Interviewer: The target is LPS-assembly lipoprotein LptE from Burkholderiales: MKRRSVLIFAPLLALSACGFQLRGSTNLSFNTLYVAGSETSAFVVALKRQIAATTSTRIAPDAQSAQAVFTLLGESQTQTAQAYNADGTVAQYLLRYTVRFELTTPQGKVLIAPTDLNQTSNLSYNSSATLAKANESDLLYRGMRQELINRLMFQLAAVKVN

The starting binder is a nanobody: QVQLVESGGGLVQPGGSLRLSCAASGFSVSLANMGWFRQDPGKEREFVAALRASDGSAAYADSVKGRFTISRDNAKNTLYLQMNNPKPEDTAVYYCARGVPGTDPSSRKYYNYWGQGTQVTVSS

Computed backbone of the complex, before any changes:
Amino acid sequence: MKRRSVLIFAPLLALSACGFQLRGSTNLSFNTLYVAGSETSAFVVALKRQIAATTSTRIAPDAQSAQAVFTLLGESQTQTAQAYNADGTVAQYLLRYTVRFELTTPQGKVLIAPTDLNQTSNLSYNSSATLAKANESDLLYRGMRQELINRLMFQLAAVKVN
Amino acid sequence: QVQLVESGGGLVQPGGSLRLSCAASGFSVSLANMGWFRQDPGKEREFVAALRASDGSAAYADSVKGRFTISRDNAKNTLYLQMNNPKPEDTAVYYCARGVPGTDPSSRKYYNYWGQGTQVTVSS
């Protein structure tokens, strides 16, 4: 009876350990990355979080100690009228989130040339409440940011350092 | 495409002043280390001044401290070098350069884009 109880607990501990190890183990070809960009950029914050959560790559405290340097060259969020109601008010906005980036070594060897990524979404203008419009826009921009990060992570995974 | 175009070079008398400009495209000058270097024929490019991407702070070579001032205009995406009290030793081709953020701004090895250069001649 004592031996059966020990065996039952051992498989449960192994499953728990495997669960933690299954989280986000994408191999990038570099072990350290410096992320250059504004500390207040939601894109920069989210990118660092994604790398820490889904890869074994560590975020370096400075560019000179990193194997690769990600540089955010530009970031913009725009909205344009897409459609109009019969009374001439805007019925729909096109939201666009664009980032421009590059990946280099600290010495400036290009690993990914300057590249634009963009994502779009539509904002329906049926709400009369200003706060509801602001909250909907924030939700759409958060979704577009995550898609841009997913596409960027795919490009980072394609880099070969050696 | 990243591009740097210098202008404002020319002949200047000792004790006068001259302002160099560097128009940048393909990136924001506030998001990169931005530097001025100079070169005599047959020599390596020598550091003059830079702005750090991280905080906008300036670094100067000892030979130009107190005489030259580096600045930028983010709205025009343009880097400047104000050259006051130039000396004959300041005669060189001046290059605008963009460097990797977070690296030493005074070290030429961390700069990966360069302009074509503009000649500055200080008459003797």

Where does it sit?

Designer: Numbering each chain sequentially, the nanobody's CDR1 lies along the target strand bearing Leu73 and reaches target Arg100. CDR3 meets target Gln64, Glu102 and the loop around Pro106. All structures and binding effects here are model predictions, and experiments might show otherwise.

Interviewer: Take V100Y with Y110Q. Binder Val100 rests on target Val69 and Pro106, and binder Tyr110 on Gln64 and Pro106.

Designer: This mutant is expected to be a much weaker binder, with no reliable placement on the target. Both mutations alter the packing around Pro106, and either could be responsible.

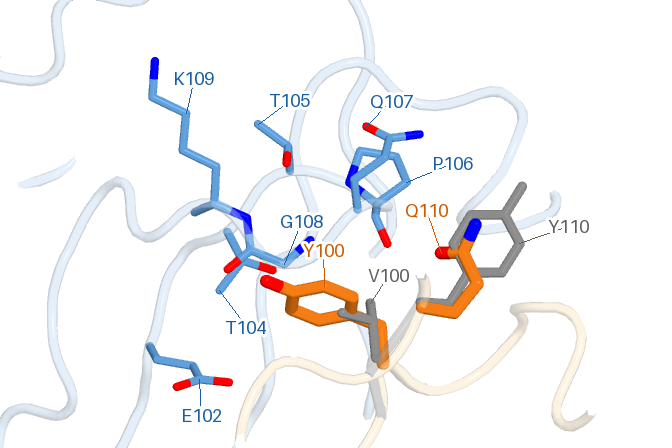
V100Y and Y110Q on the starting pose near target Pro106, with old side chains gray, new ones orange and target residues blue. Each close-up shows one of several predicted models, with close polar atoms joined by dashes; the text follows the consensus of the predictions, so the two can differ.

Interviewer: What about Y110D alone, replacing that ring against Gln64 and Pro106?

Designer: Predicted affinity is far lower, and the pose is uncertain. A short, charged aspartate probably cannot cover the proline as tyrosine does.

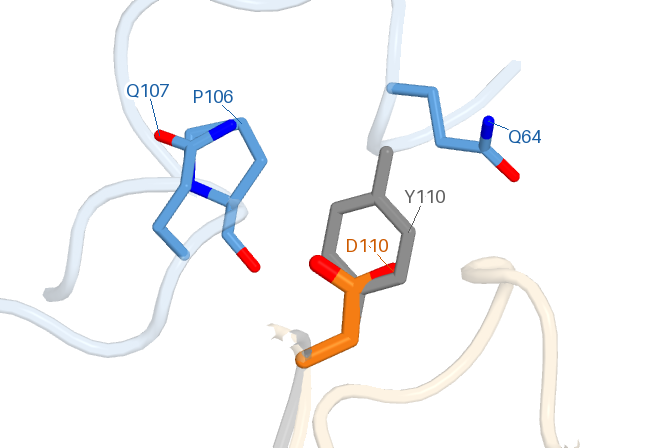
Y110D on the starting pose, with target Gln64, Pro106 and Gln107.

Interviewer: And P101I with D104S? Binder Pro101 touches target Ala36 and Thr71, while Asp104 has a backbone hydrogen bond to target Gln64.

Designer: The pair is computed to be highly unfavorable, yielding no dependable pose. Losing proline's rigidity might reshape CDR3, but the two effects cannot be separated.

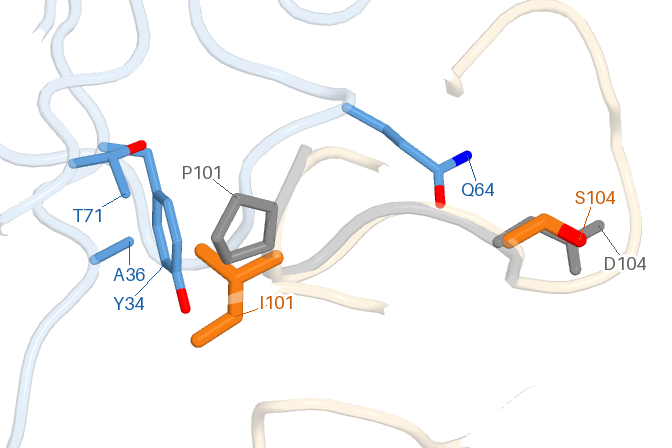
P101I and D104S on the starting pose, with target Ala36, Gln64 and Thr71.

Interviewer: P105V changes a CDR3 proline with no lasting target contact. What happens?

Designer: The mutant is far less likely to bind, by the model, and has no convincing pose. Contacts cannot explain that; perhaps this proline holds the loop in shape.

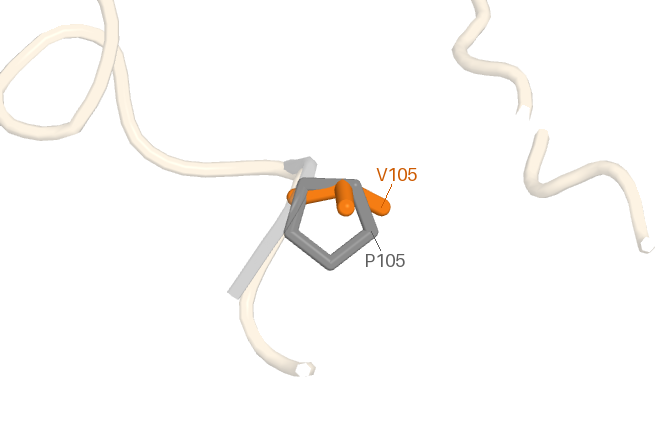
P105V on the starting pose, with no target residue close enough to draw.

Interviewer: In CDR1, consider G26Y with L31F. Gly26 hydrogen-bonds through its backbone to target Arg100, and Leu31 leans on target Leu73.

Designer: Predicted affinity is higher, making this the current lead. Tyr26 keeps the bond and lies against target Arg100 and Pro114, while Phe31 spreads over Leu72, Leu73 and Gly74. The rings probably bury more surface, though their individual shares are unknown.

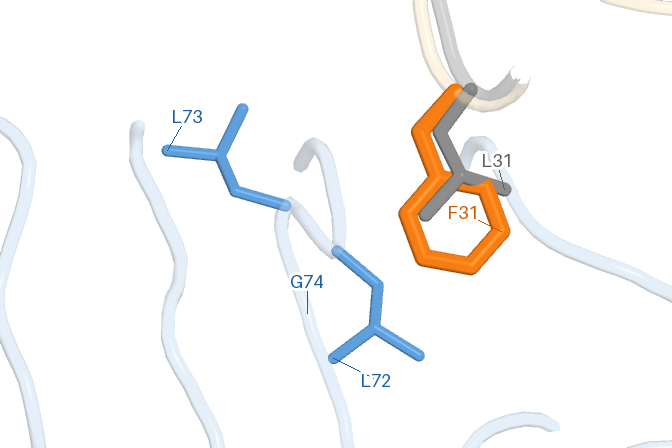
L31F beside target Leu72, Leu73 and Gly74.

Interviewer: How does R98K fare, where the binder's arginine forms a salt bridge with target Glu102?

Designer: It is computed to be favorable and joins the current lead. Lysine keeps the bridge, and binder Val2 gains contact with target Pro114, while binder Thr103, Asp104 and Tyr110 lose contacts with Gln64. That trade does not clearly explain the gain.

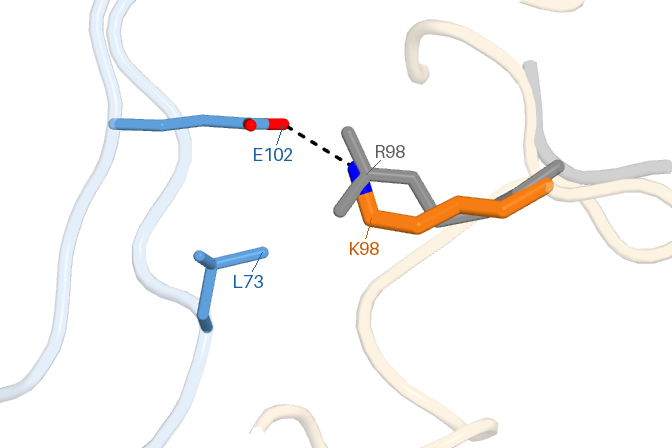
R98K with target Leu73 and Glu102.

Interviewer: Now V100M with Y110F. Binder Val100 sits on target Val69 and Pro106; Tyr110 hydrogen-bonds to Gln64 and touches Pro106 and Gln107.

Designer: Predicted affinity is much lower, with no trustworthy pose. Methionine may crowd the valine's niche, and phenylalanine lacks tyrosine's hydrogen-bonding hydroxyl. Either or both could matter.

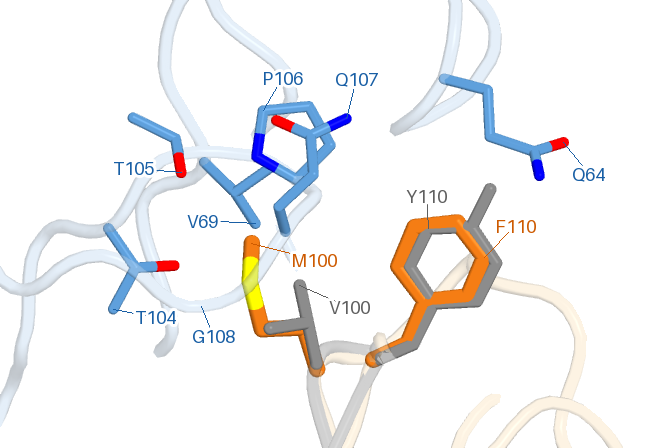
V100M and Y110F on the current lead's pose, with target Gln64, Val69 and Pro106.

Interviewer: What of R52S, at a CDR2 arginine that makes no consistent target contact?

Designer: Predicted affinity is about the same. Serine makes no consistent contact either, and the current lead keeps arginine.

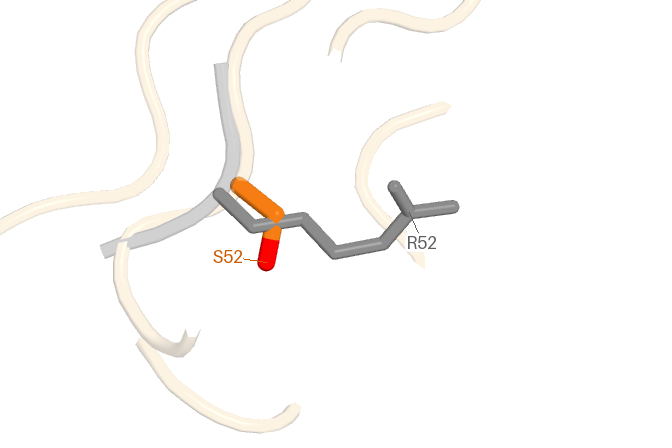
R52S, with no target residue within drawing range.

Interviewer: Y26E replaces the ring lying on target Arg100 and Pro114. How does it compare?

Designer: It is expected to be a weaker binder. Glutamate keeps the backbone bond and adds a salt bridge to Arg100, and binder Tyr110 regains packing on Gln64. The ring's packing is gone, however, and an exposed charge pair apparently cannot replace it.

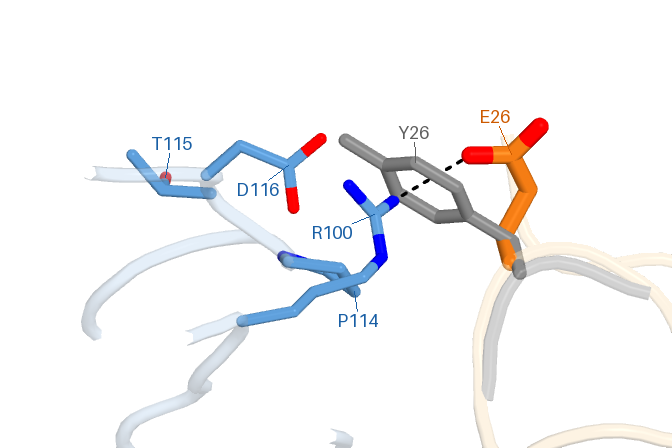
Y26E near target Arg100, Pro114 and Asp116.

Interviewer: And the opposite charge in place of that tyrosine, Y26K?

Designer: It is less likely to bind, by the model. Only the backbone bond to Arg100 remains. Since both charges fall short, the likely common cause is losing the ring.

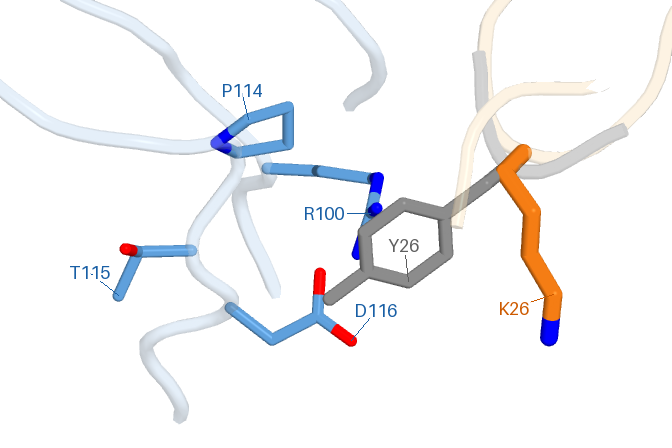
Y26K near target Arg100, Pro114 and Asp116.

Interviewer: F31G removes the side chain covering target Leu72, Leu73 and Gly74. What follows?

Designer: The mutation is computed to be unfavorable. Glycine merely grazes target Thr71, presumably leaving the strand uncovered and CDR1 more flexible.

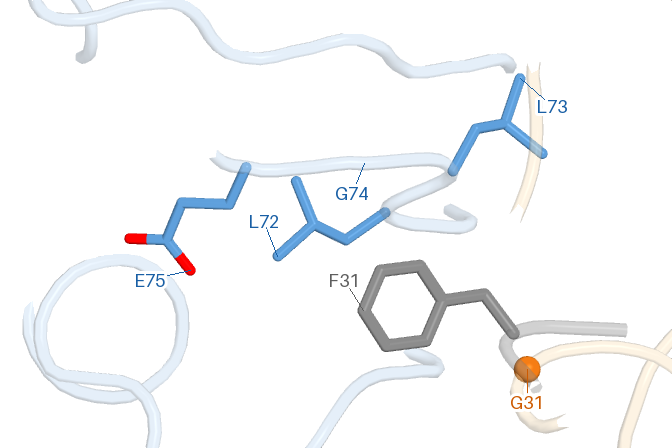
F31G beside target Leu72 through Glu75.

Interviewer: Consider F27W with K109Y. Binder Phe27 contacts target Leu73, and binder Lys109 just brushes Gln107.

Designer: Predicted affinity is lower. Both replacements keep those same contacts, while binder Tyr26 adds a hydrogen bond to the backbone of target Pro114 and Thr103 returns to Gln64. The contacts explain neither the drop nor which mutation causes it.

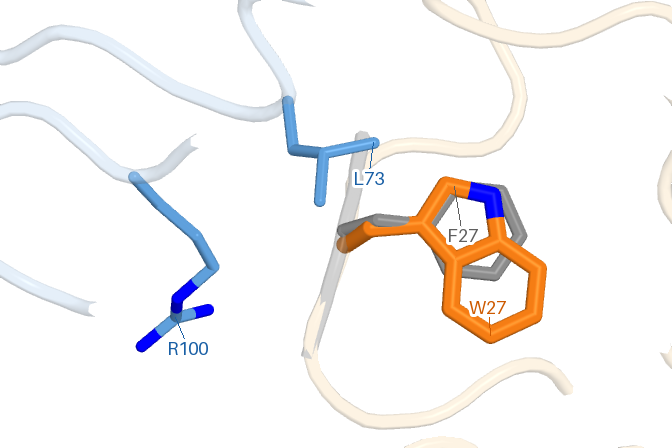
F27W with target Leu73 and Arg100.

Interviewer: What does S28V do? Binder Ser28 pairs backbone to backbone with target Leu73.

Designer: This mutant is expected to be a stronger binder and becomes the current lead. The pairing persists, and binder Thr103 and Tyr110 settle against Gln64 again. Valine favors an extended backbone, which may steady the pairing.

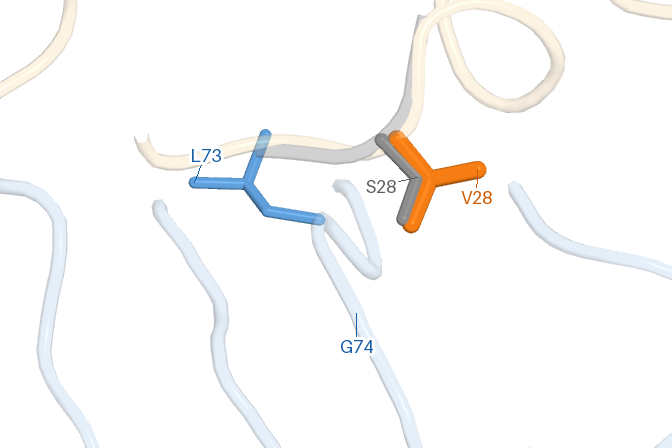
S28V beside target Leu73 and Gly74.

Interviewer: And R52S on this lead, where the arginine still has no regular target partner?

Designer: Predicted affinity is essentially unchanged, so arginine stays. Serine also finds no partner, suggesting this position lies outside the interface.

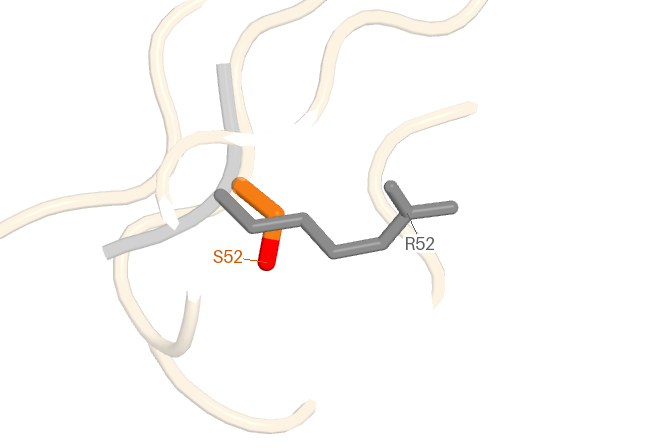
R52S, with no target residue near enough to show.

Interviewer: A32V enlarges a CDR1 alanine that has no stable target contact. What is the result?

Designer: The mutant is more likely to bind, by the model, and takes over as the current lead. Valine lightly touches target Thr71 and Leu73. It may fill a small gap or brace CDR1, though such faint contact is thin evidence.

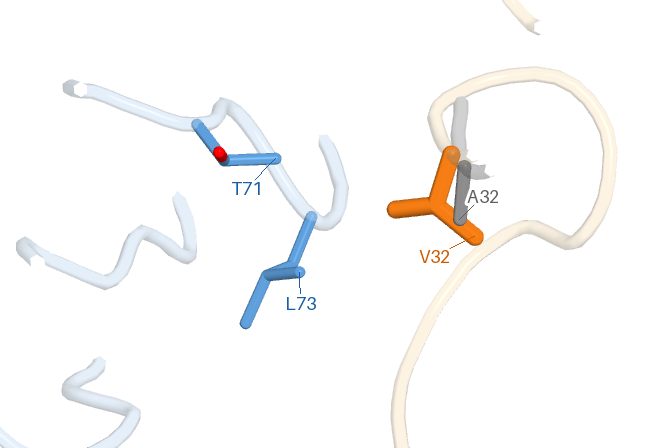
A32V with target Thr71 and Leu73.

Interviewer: What about Y110R? The tyrosine hydrogen-bonds to target Gln64 and nestles against Gln64, Pro106 and Gln107.

Designer: It is computed to be unfavorable. Arginine hydrogen-bonds to the backbone of Pro106 and Gln107 and packs against Gln107, but leaves Gln64. Binder Val100 also loses Pro106, and other contacts shift both ways. The new bonds seemingly cannot offset the lost packing around that proline.

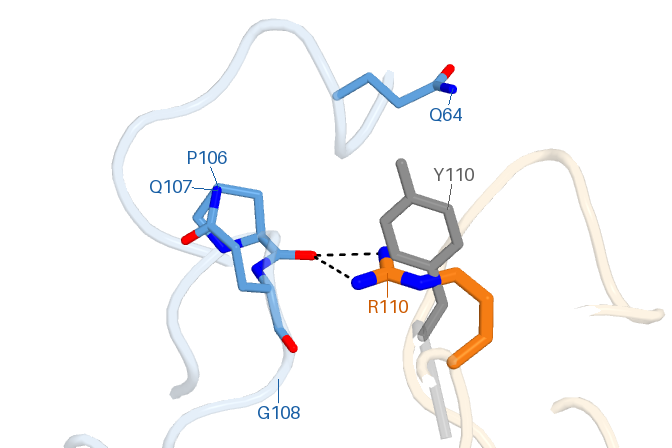
Y110R with target Gln64, Pro106, Gln107 and Gly108.

Interviewer: How about F31M, exchanging the ring on target Leu72, Leu73 and Gly74?

Designer: Predicted affinity is comparable, and the current lead retains phenylalanine. Methionine covers the same residues, so hydrophobic bulk seems to matter more than aromaticity here.

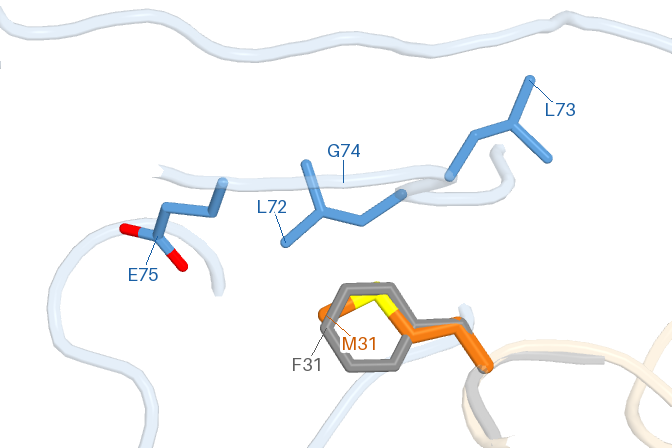
F31M beside target Leu72 through Glu75.

Interviewer: Take P101I with Y113F. Binder Pro101 sits on target Ala36 and Thr71; binder Tyr113 skims target Glu102, Val110 and Pro114.

Designer: This is expected to be a far weaker binder. Ile101 keeps Ala36 but loses Thr71, and Phe113 rests on Pro114. Despite some new contacts elsewhere, binder Tyr26 loses its bond to Arg100, Phe31 leaves Leu72, and Val100 leaves Pro106. Both mutants containing P101I fare badly, which casts suspicion on it without isolating it.

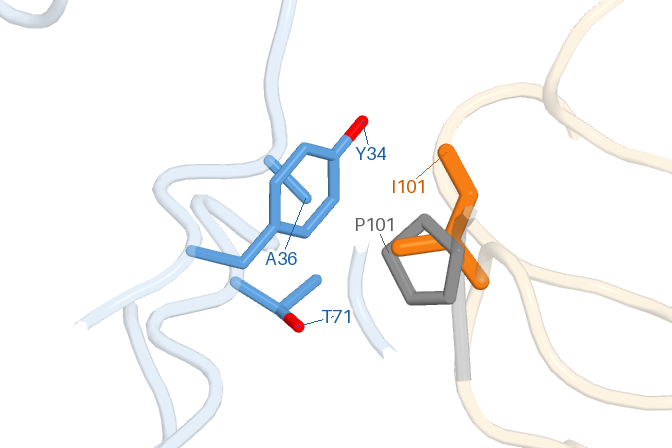
P101I with target Tyr34, Ala36 and Thr71.

Interviewer: Which design comes out best overall?

Designer: The one carrying G26Y, S28V, L31F, A32V and R98K. Its predicted affinity is far higher than the starting nanobody's, and its interface is confidently modelled. Its sequence is: QVQLVESGGGLVQPGGSLRLSCAASYFVVSFVNMGWFRQDPGKEREFVAALRASDGSAAYADSVKGRFTISRDNAKNTLYLQMNNPKPEDTAVYYCAKGVPGTDPSSRKYYNYWGQGTQVTVSS

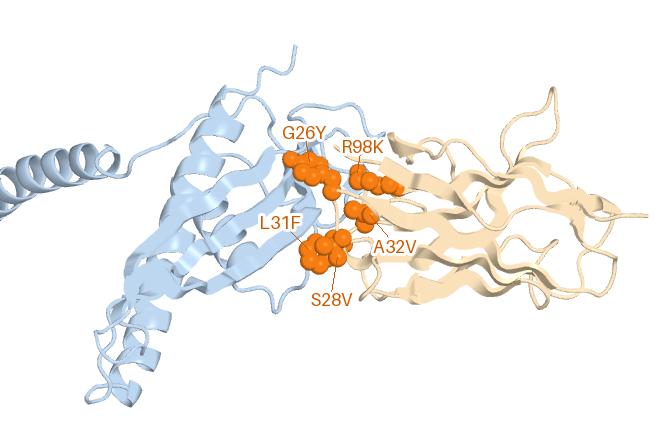
The final complex, with the target pale blue, the binder pale orange and side chains that differ from the start as orange spheres.

Interviewer: So what does this target want from a binder?

Designer: The predictions favor a hydrophobic CDR1 along the target's Leu73 strand: Phe27, valine at 28 with its backbone pairing intact, phenylalanine or methionine at 31, and valine at 32. At binder position 26 they prefer tyrosine, lying on target Arg100 and Pro114, to either charge. At 98 they prefer lysine to arginine opposite target Glu102.

They also favor keeping binder Tyr110 against target Gln64 and Pro106, and binder Pro105 despite its lack of contact. Binder Val100 and Pro101 look worth preserving, though they are only ever changed alongside other residues. Position 52 appears indifferent to serine. The things to avoid are stripping the side chain from 31, trading the rings at 26 and 110 for charges, and disturbing the CDR3 prolines.